# Fitting a minibinder to HmoA

A phenylalanine on an edge strand of the heme-degrading monooxygenase HmoA, from Pseudomonadota, meets this 91-residue minibinder twice: its backbone pairs with the binder's first strand, and its side chain lies against the second helix.

Target: MYAVIFRAEIAQLDDEYNQMAARMRDLALQEYGCLEFTAVTEGNHEIAISYWRSKEQIRAWKENAGHRLAQQKGRARWYTSYRVQVVEVVREYSA

Starting binder: GPPKVYTQTLKEDGSQTLSQSDGGPLDLKEAIKALKQGMGGQMLVLLQLLDDEEEDDDEDDEEFREMLRQMAAMFNRMYDFLEELEEEINQ

Co-folded model of the target and the binder:
Amino acid sequence: MYAVIFRAEIAQLDDEYNQMAARMRDLALQEYGCLEFTAVTEGNHEIAISYWRSKEQIRAWKENAGHRLAQQKGRARWYTSYRVQVVEVVREYSA
Amino acid sequence: GPPKVYTQTLKEDGSQTLSQSDGGPLDLKEAIKALKQGMGGQMLVLLQLLDDEEEDDDEDDEEFREMLRQMAAMFNRMYDFLEELEEEINQ
């Protein structure tokens, strides 16, 4: 099992943010390959964690995300910082 | 005091949960406000990644784009859930 961890600090949100949220709804897919998605917010700090079963999905993500994230310079005004990590879940315990 | 931590989880079976860090009664208005703000920012990053004009015919790139679309769909479902709760509170 694999996880994608997104972390960010919000600087500013504007009207473009609201327009993009509407666009995301238009692009939404009905099928899910993701096992679970969790969003956590503390003030302006955000964490999102998605869980995936397949290494192939994560490999494709790793190879493409680094290049594309470097190109997001024009959108940096919404975040002061962000970080994305791809991890393998070695052990899981639950109650 | 320090800002509370709000958590929203969407599971594969479609169920969703909300919680806050202090273990007290969930402040729905503040939780909804904070989660909607944070989730919108992540959706904008996903839109940037999907709108990259440098895409090619690589099979890995198509699988990556499909993964991003599925993440966007889950964000939309979580966002819609928060909007429905907000409407119920305001009635």

All structures and changes in binding described here are computed, and none has been checked by measurement. Each variant is made from the baseline, the best design so far, and compared with it. Residues belong to the binder unless marked as the target's.

## The edge strand and the helical faces

K11 touches target E36, Q42 touches target A48, G38 grazes target T41 and E46, and G41 has no steady partner. Would a variant with K11T, G38A, G41A and Q42F beat the starting baseline?

Prediction: Probably not; it would fall short. No reliable bound structure emerges, so contacts cannot show which substitution is responsible.

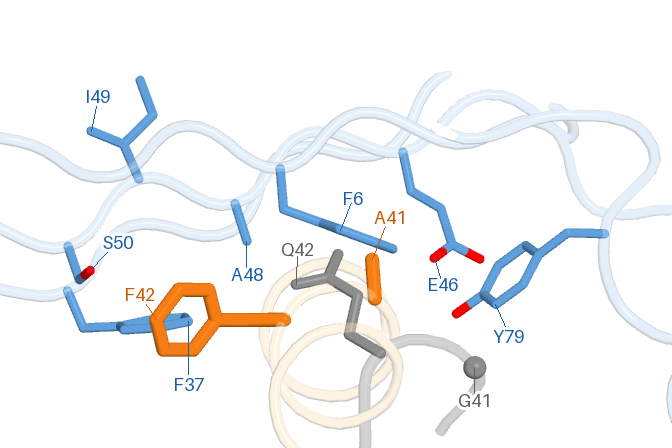
Q42F and G41A laid onto the baseline's pose, with old side chains gray, new ones orange and target residues, including F6, F37 and A48, blue. These views use one predicted model apiece and draw its polar contacts as dashes; the description keeps to bonds found in a majority of the models.

V5 rests on target E42, V45 in helix 1 on target F6 and Y79, and A72 in helix 2 on target M24. Is binding lower or higher after V5T, V45F and A72L?

Prediction: Much higher, and this becomes the baseline. F45 keeps both partners and adds target L69, Q72, A76 and Y82. T5 hydrogen-bonds to target E42, while L72 stays on target M24. The ring plausibly fills a largely hydrophobic pocket that valine only partly occupies, though its contribution is not isolated.

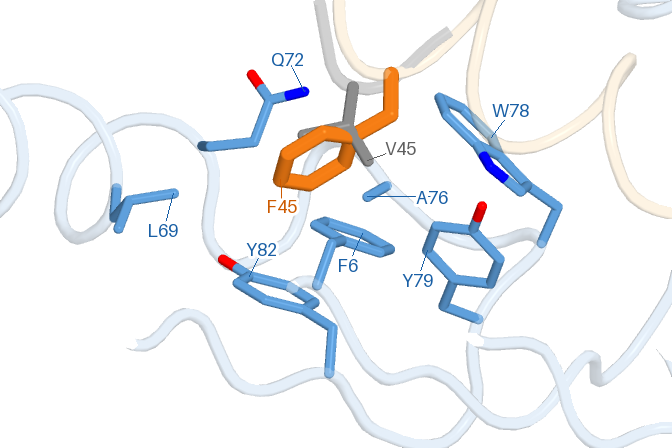
V45F among target F6, L69, Q72, A76, Y79 and Y82.

Loop residue E53 has no steady partner, while F64 lies against target A60, W61, N64, A65 and R68. Do E53I and F64Y make a better, worse or equivalent binder?

Prediction: Equivalent, so the baseline stays. I53 reaches target R68, and Y64 keeps every partner except target A65. This helical surface seems to accept either ring.

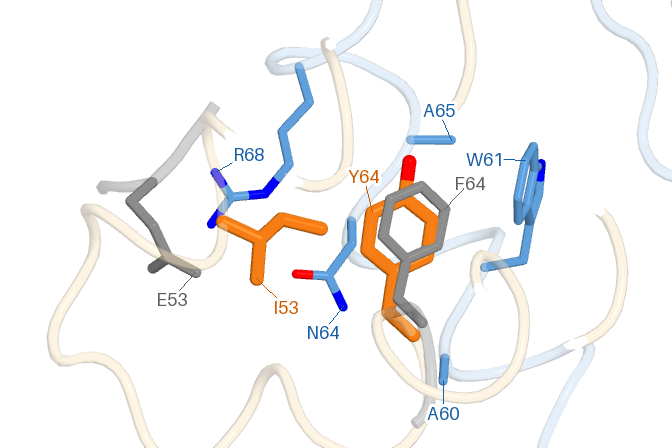
F64Y and E53I near target W61, N64 and R68.

T5 hydrogen-bonds to target E42, and L35 in helix 1 grazes target A39 and T41. If built, would the T5Y, L35Y variant outdo the baseline?

Prediction: Probably not; it would fall far short. Its placement is too uncertain to read contacts. One possibility is that tyrosine at 35 crowds the paired strands.

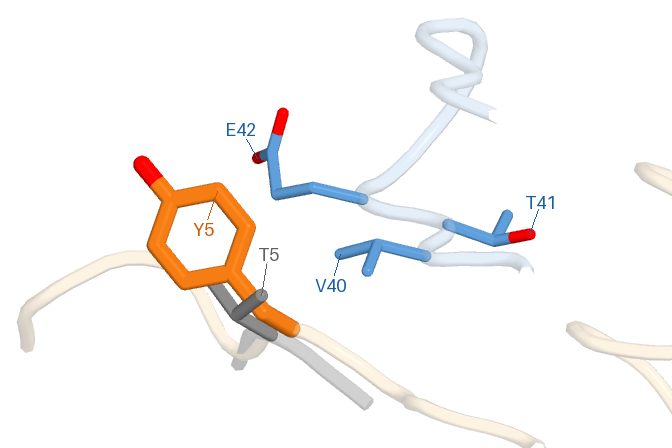
T5Y beside target V40, T41 and E42.

G40 skims target Y17 and M20, and Q48 hydrogen-bonds to target Q72 and touches target W78. M71 meets target F37, W52 and W61, and L72 meets target M24. Does binding rise or fall with G40V, Q48W, M71I and L72F?

Prediction: It falls. V40 contacts target Y17, I71 keeps its partners, and F72 adds target L27. W48 lies on target R75 and A76 without the glutamine's hydrogen bond, and G41 loses its backbone bond to target W78. The added packing may not repay these polar losses.

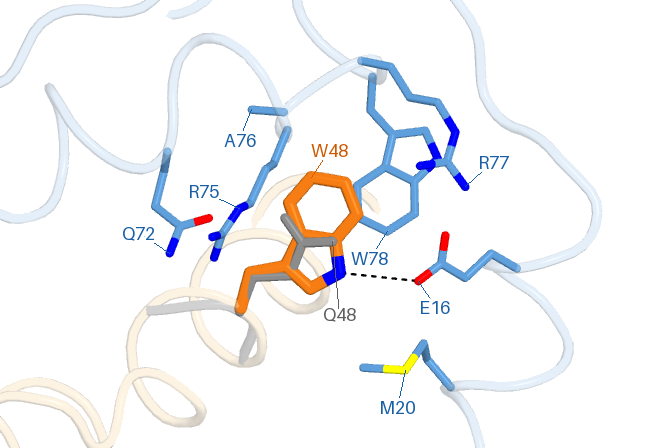
Q48W near target Q72, R75, A76 and W78.

L10 and E12 pair with the backbone of target F37 and L35, and E12 forms a salt bridge with target R53. E53 is free, and F64 covers the helix around target W61. How does a binder with L10E, E12R, E53P and F64I rate?

Prediction: Far worse, with no dependable bound structure. Arginine at 12 could repel target R53, and isoleucine could cover less helix than a ring, but both explanations are conjecture.

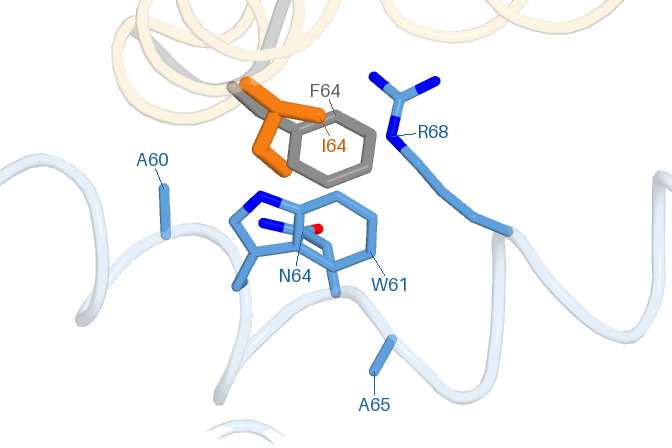
F64I near target A60, W61, N64 and R68.

G40 lies in light contact with target Y17 and M20, and F75 presses on target F37. Would G40A with F75L beat the baseline?

Prediction: Most likely yes, by a wide margin, and both are carried forward. A40 only brushes target Y17 and L75 stays on target F37, while M71 gains target V4 and M74 gains target E36. These contacts hardly explain so large a gain. Alanine may steady helix 1, and leucine may let helix 2 seat better.

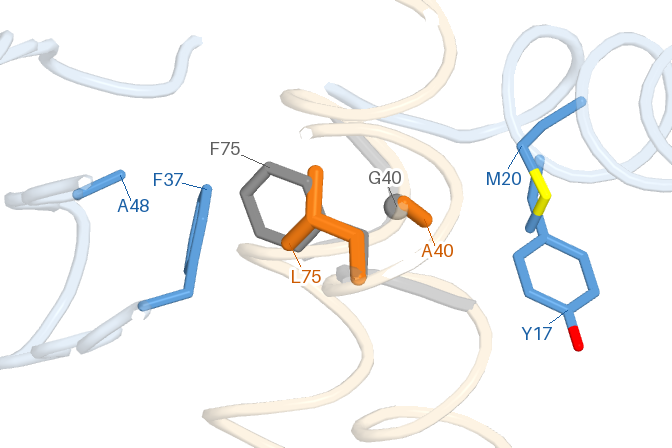
G40A and F75L with target Y17, M20 and F37.

## Helix 1 and the loop beyond it

Q37 touches target L13, G38 grazes target I10, E46 and Y79, E55 is free, and E66 skims target Q30. Is binding lower or higher after Q37S, G38A, E55D and E66R?

Prediction: Neither; it is essentially the same, and the baseline stands. S37 loosens from target L13, A38 settles on target E46, D55 stays free, and R66 skims target E31. Small peripheral gains and losses may cancel.

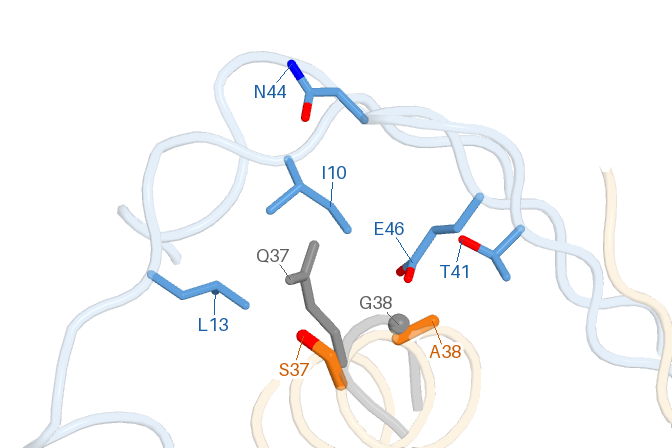
G38A and Q37S near target I10, L13 and E46.

M39 brushes target A39, and L44 lies against target M20 and W78. Is the M39L, L44A variant better, worse or equivalent?

Prediction: Worse. L39 remains marginal, A44 keeps only target W78, and G41's backbone bond to that tryptophan disappears. Alanine is probably too short to span the two hydrophobic side chains.

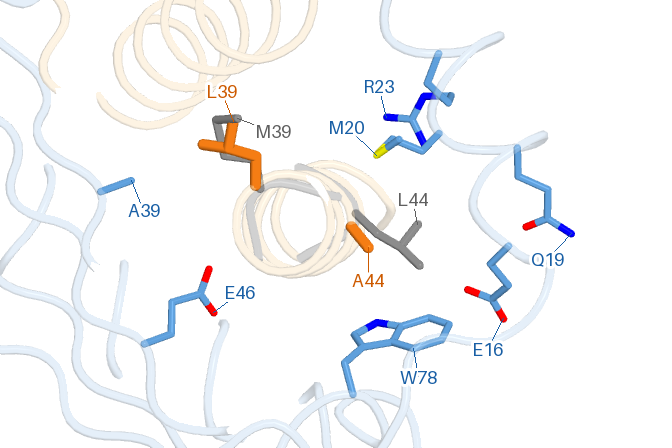
L44A and M39L with target M20, A39 and W78.

S15 in strand 2 has no steady partner, and E66 skims target Q30. Q42 touches target F6, with a backbone hydrogen bond to target Y79, and L49 touches target R68 and Q72. Would S15T, Q42F, L49M and E66R improve on the baseline?

Prediction: Most likely, yes, and all four enter the baseline. F42 keeps the old contacts and adds target F37 and A48. M49 keeps leucine's partners, T15 is free, and R66 skims target E31. A ring plausibly suits this aromatic patch, which suggests that Q42F's companions caused the first variant's setback.

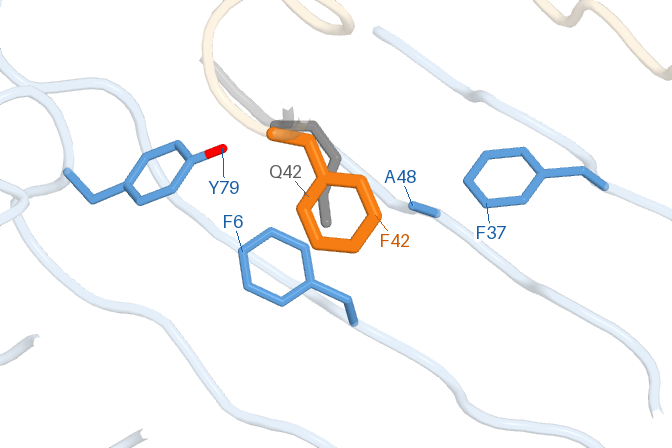
Q42F among target F6, F37, A48 and Y79.

L44 contacts target M20 and W78, F45 fills its pocket, and L75 meets target F37. E54 hydrogen-bonds to target H67 and forms a salt bridge with target R68. Which way does binding move with L44F, F45I, E54D and L75F?

Prediction: Sharply down. F44 and F75 keep their partners, but I45 retains only target Y79, and D54 merely grazes target Q71. The underfilled pocket is a likely cause, perhaps compounded by restoring phenylalanine at 75.

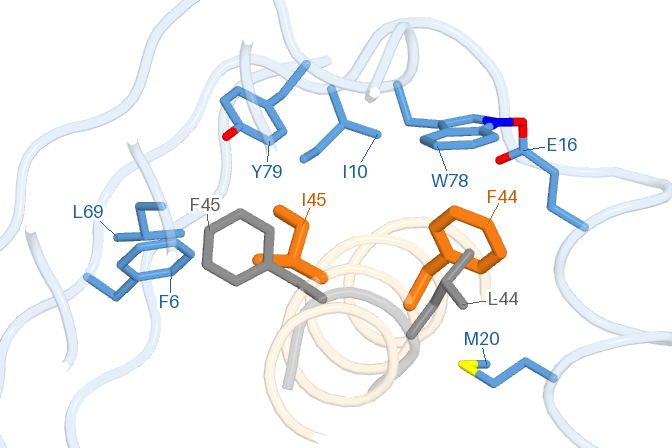
F45I and L44F near target F6, M20, W78 and Y79.

E54 engages target H67 and R68, while L68 just reaches target W61. Do E54K and L68G give a better, worse or equivalent binder?

Prediction: Equivalent, and neither is kept. K54 only grazes target H67, and G68 has no steady contact. The loop's salt bridge seems dispensable, perhaps because water competes for exposed charges.

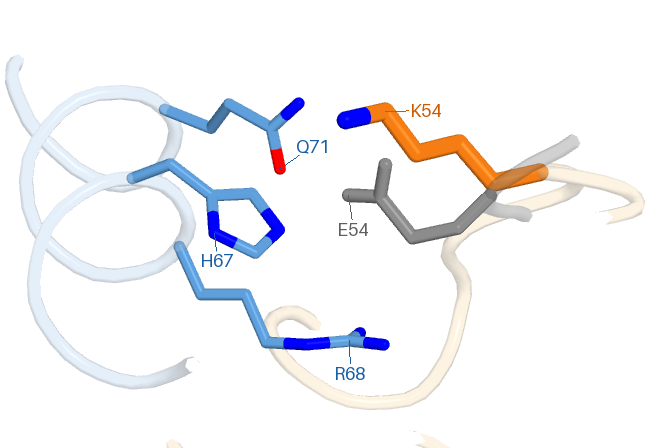
E54K beside target H67, R68 and Q71.

## Helix 2 and its neighbours

Y6 pairs with the backbone of target T41, which A34 grazes. M67 lies against target W52, Q57 and W61, and L68 brushes the last of these. Would Y6S, A34N, M67I and L68Q beat the baseline?

Prediction: Probably not; the variant would trail badly. No trustworthy complex is available to explain this. Branched isoleucine may fit the two tryptophans less well than flexible methionine.

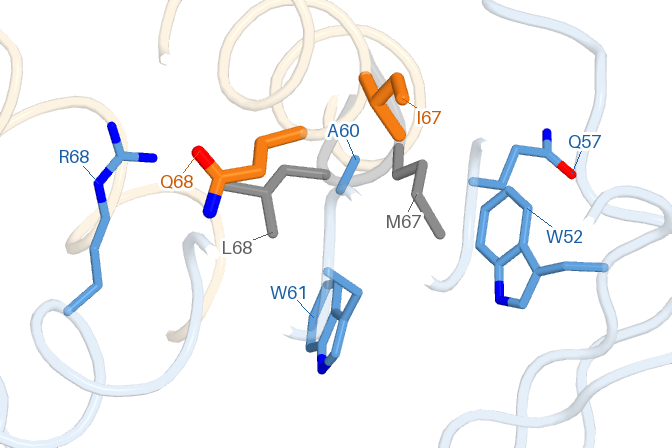
M67I and L68Q laid onto the baseline's pose near target W52, Q57 and W61.

L47 in helix 1 covers target M24 and L27, and E54 engages target H67 and R68. Is binding lower or higher after L47E and E54D?

Prediction: Lower. E47 keeps only target L27, and D54 skims target Q71. Since the E54K variant tolerates losing the loop contacts, the likelier cost is a charge placed on a hydrophobic patch.

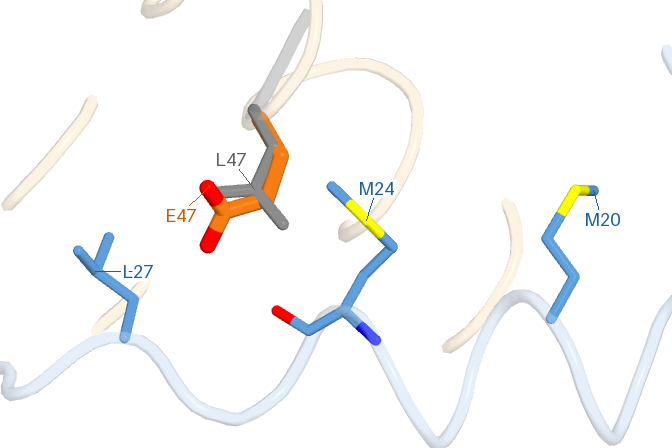
L47E beside target M20, M24 and L27.

T5 hydrogen-bonds to target E42, D51 and D61 form salt bridges with target R23 and R68 respectively, and F64 lies by target W61. How does a binder with T5W, D51S, D61Q and F64W compare?

Prediction: About equal, leaving the baseline unchanged. W5 rests on target V40 and E42, and W64 keeps most of phenylalanine's partners. Both salt bridges vanish, so either they matter little or new packing compensates. Tolerance of a ring at 5 also points toward L35Y in the earlier tyrosine pair.

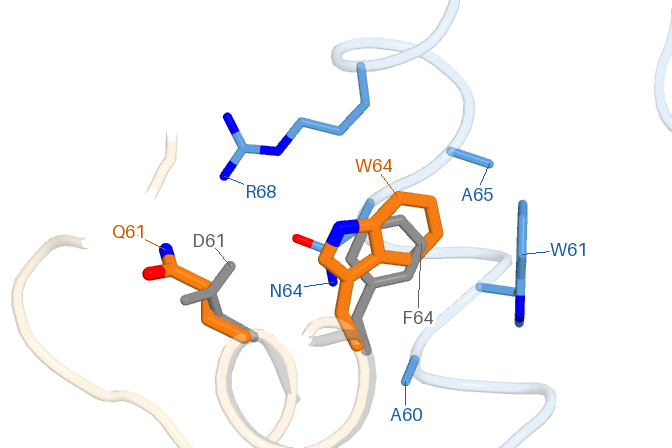
F64W and D61Q near target W61, N64 and R68.

L47 touches target M24 and L27, M67 touches target W52, Q57 and W61, and M74 touches target C34, E36 and F37. Would the L47V, M67T, M74E variant outperform the baseline?

Prediction: Probably not; it would bind less well. V47 loses target L27, T67 keeps only target W61, now with a hydrogen bond, and E74 sits against target C34 and F37. Shorter side chains and a carboxylate on nonpolar surface could each contribute.

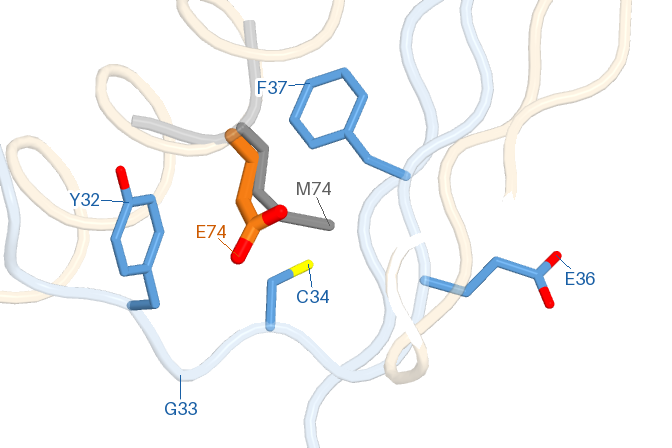
M74E near target C34, E36 and F37.

T7 rests on target V40, F45 reaches across its pocket to target Y82, and M67 spans target W52 and W61. Does binding rise or fall with T7Y, F45H and M67V?

Prediction: It falls. Y7 stays on target V40, but H45 keeps only target F6 and Y79, and V67 loses target W61. The smaller, more polar ring and the shorter valine probably both bury less hydrophobic surface.

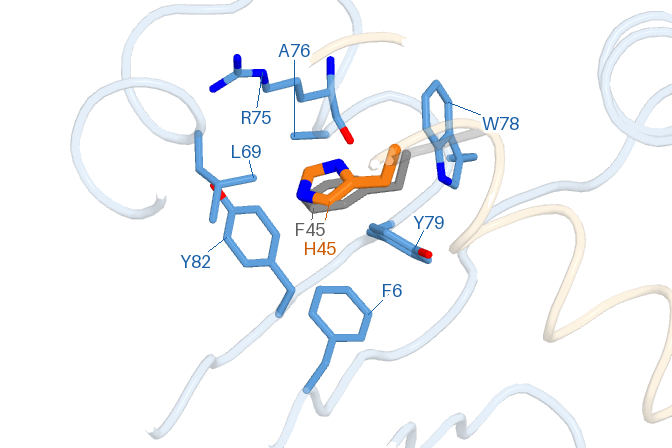
F45H among target F6, L69, Y79 and Y82.

L10 pairs with target F37, F45 occupies its pocket, M49 touches target R68 and Q72, and L72 now touches target L29. Do L10M, F45V, M49L and L72A make a better, worse or equivalent binder?

Prediction: Far worse. M10 preserves the strand pairing, L49 meets target R68 and L69, and A72 meets target M24. V45 retreats to target F6 and Y79. Reversing two substitutions from an earlier large gain supports their importance, with the contacts pointing mainly to position 45.

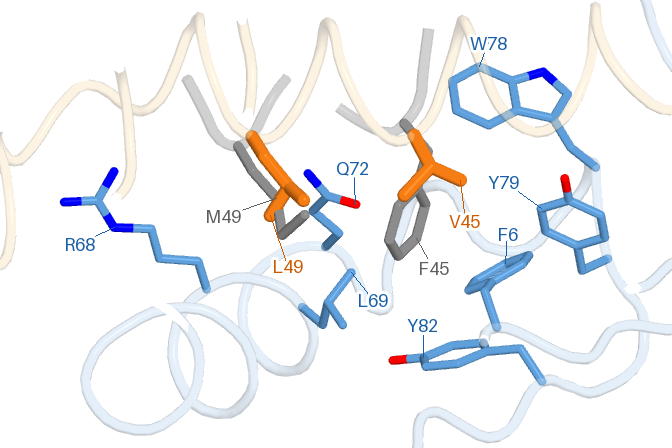
F45V and M49L near target F6, R68, L69 and Y79.

## The whole interface

The best design carries V5T, S15T, G40A, Q42F, V45F, L49M, E66R, A72L and F75L, and is predicted to bind far better than the start.

Final binder: GPPKTYTQTLKEDGTQTLSQSDGGPLDLKEAIKALKQGMAGFMLFLLQMLDDEEEDDDEDDEEFRRMLRQMLAMLNRMYDFLEELEEEINQ

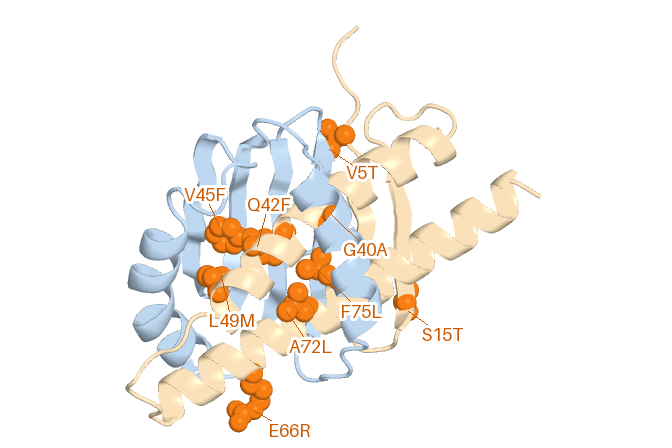
The final complex, with the target pale blue, the binder pale orange and side chains that differ from the start as orange spheres.

The predictions favor a paired strand beside two closely fitted hydrophobic helices, although no substitution is tested alone. Binder positions 6, 8, 10 and 12 supply backbone bonds to the target's edge strand. Helix 1 does best with phenylalanine at 45 in the pocket lined by target F6, Y79 and Y82, another phenylalanine at 42, a small alanine at 40, and leucines at 44 and 47. In helix 2, the favored set is flexible methionines at 67, 71 and 74, leucines at 72 and 75, and an aromatic ring at 64.

Peripheral salt bridges from 51, 54 and 61 appear negotiable. The predictions disfavor variants that shrink 44 or 45, put beta-branched residues at 67, or bring a negative charge to the hydrophobic contacts at 47 or 74.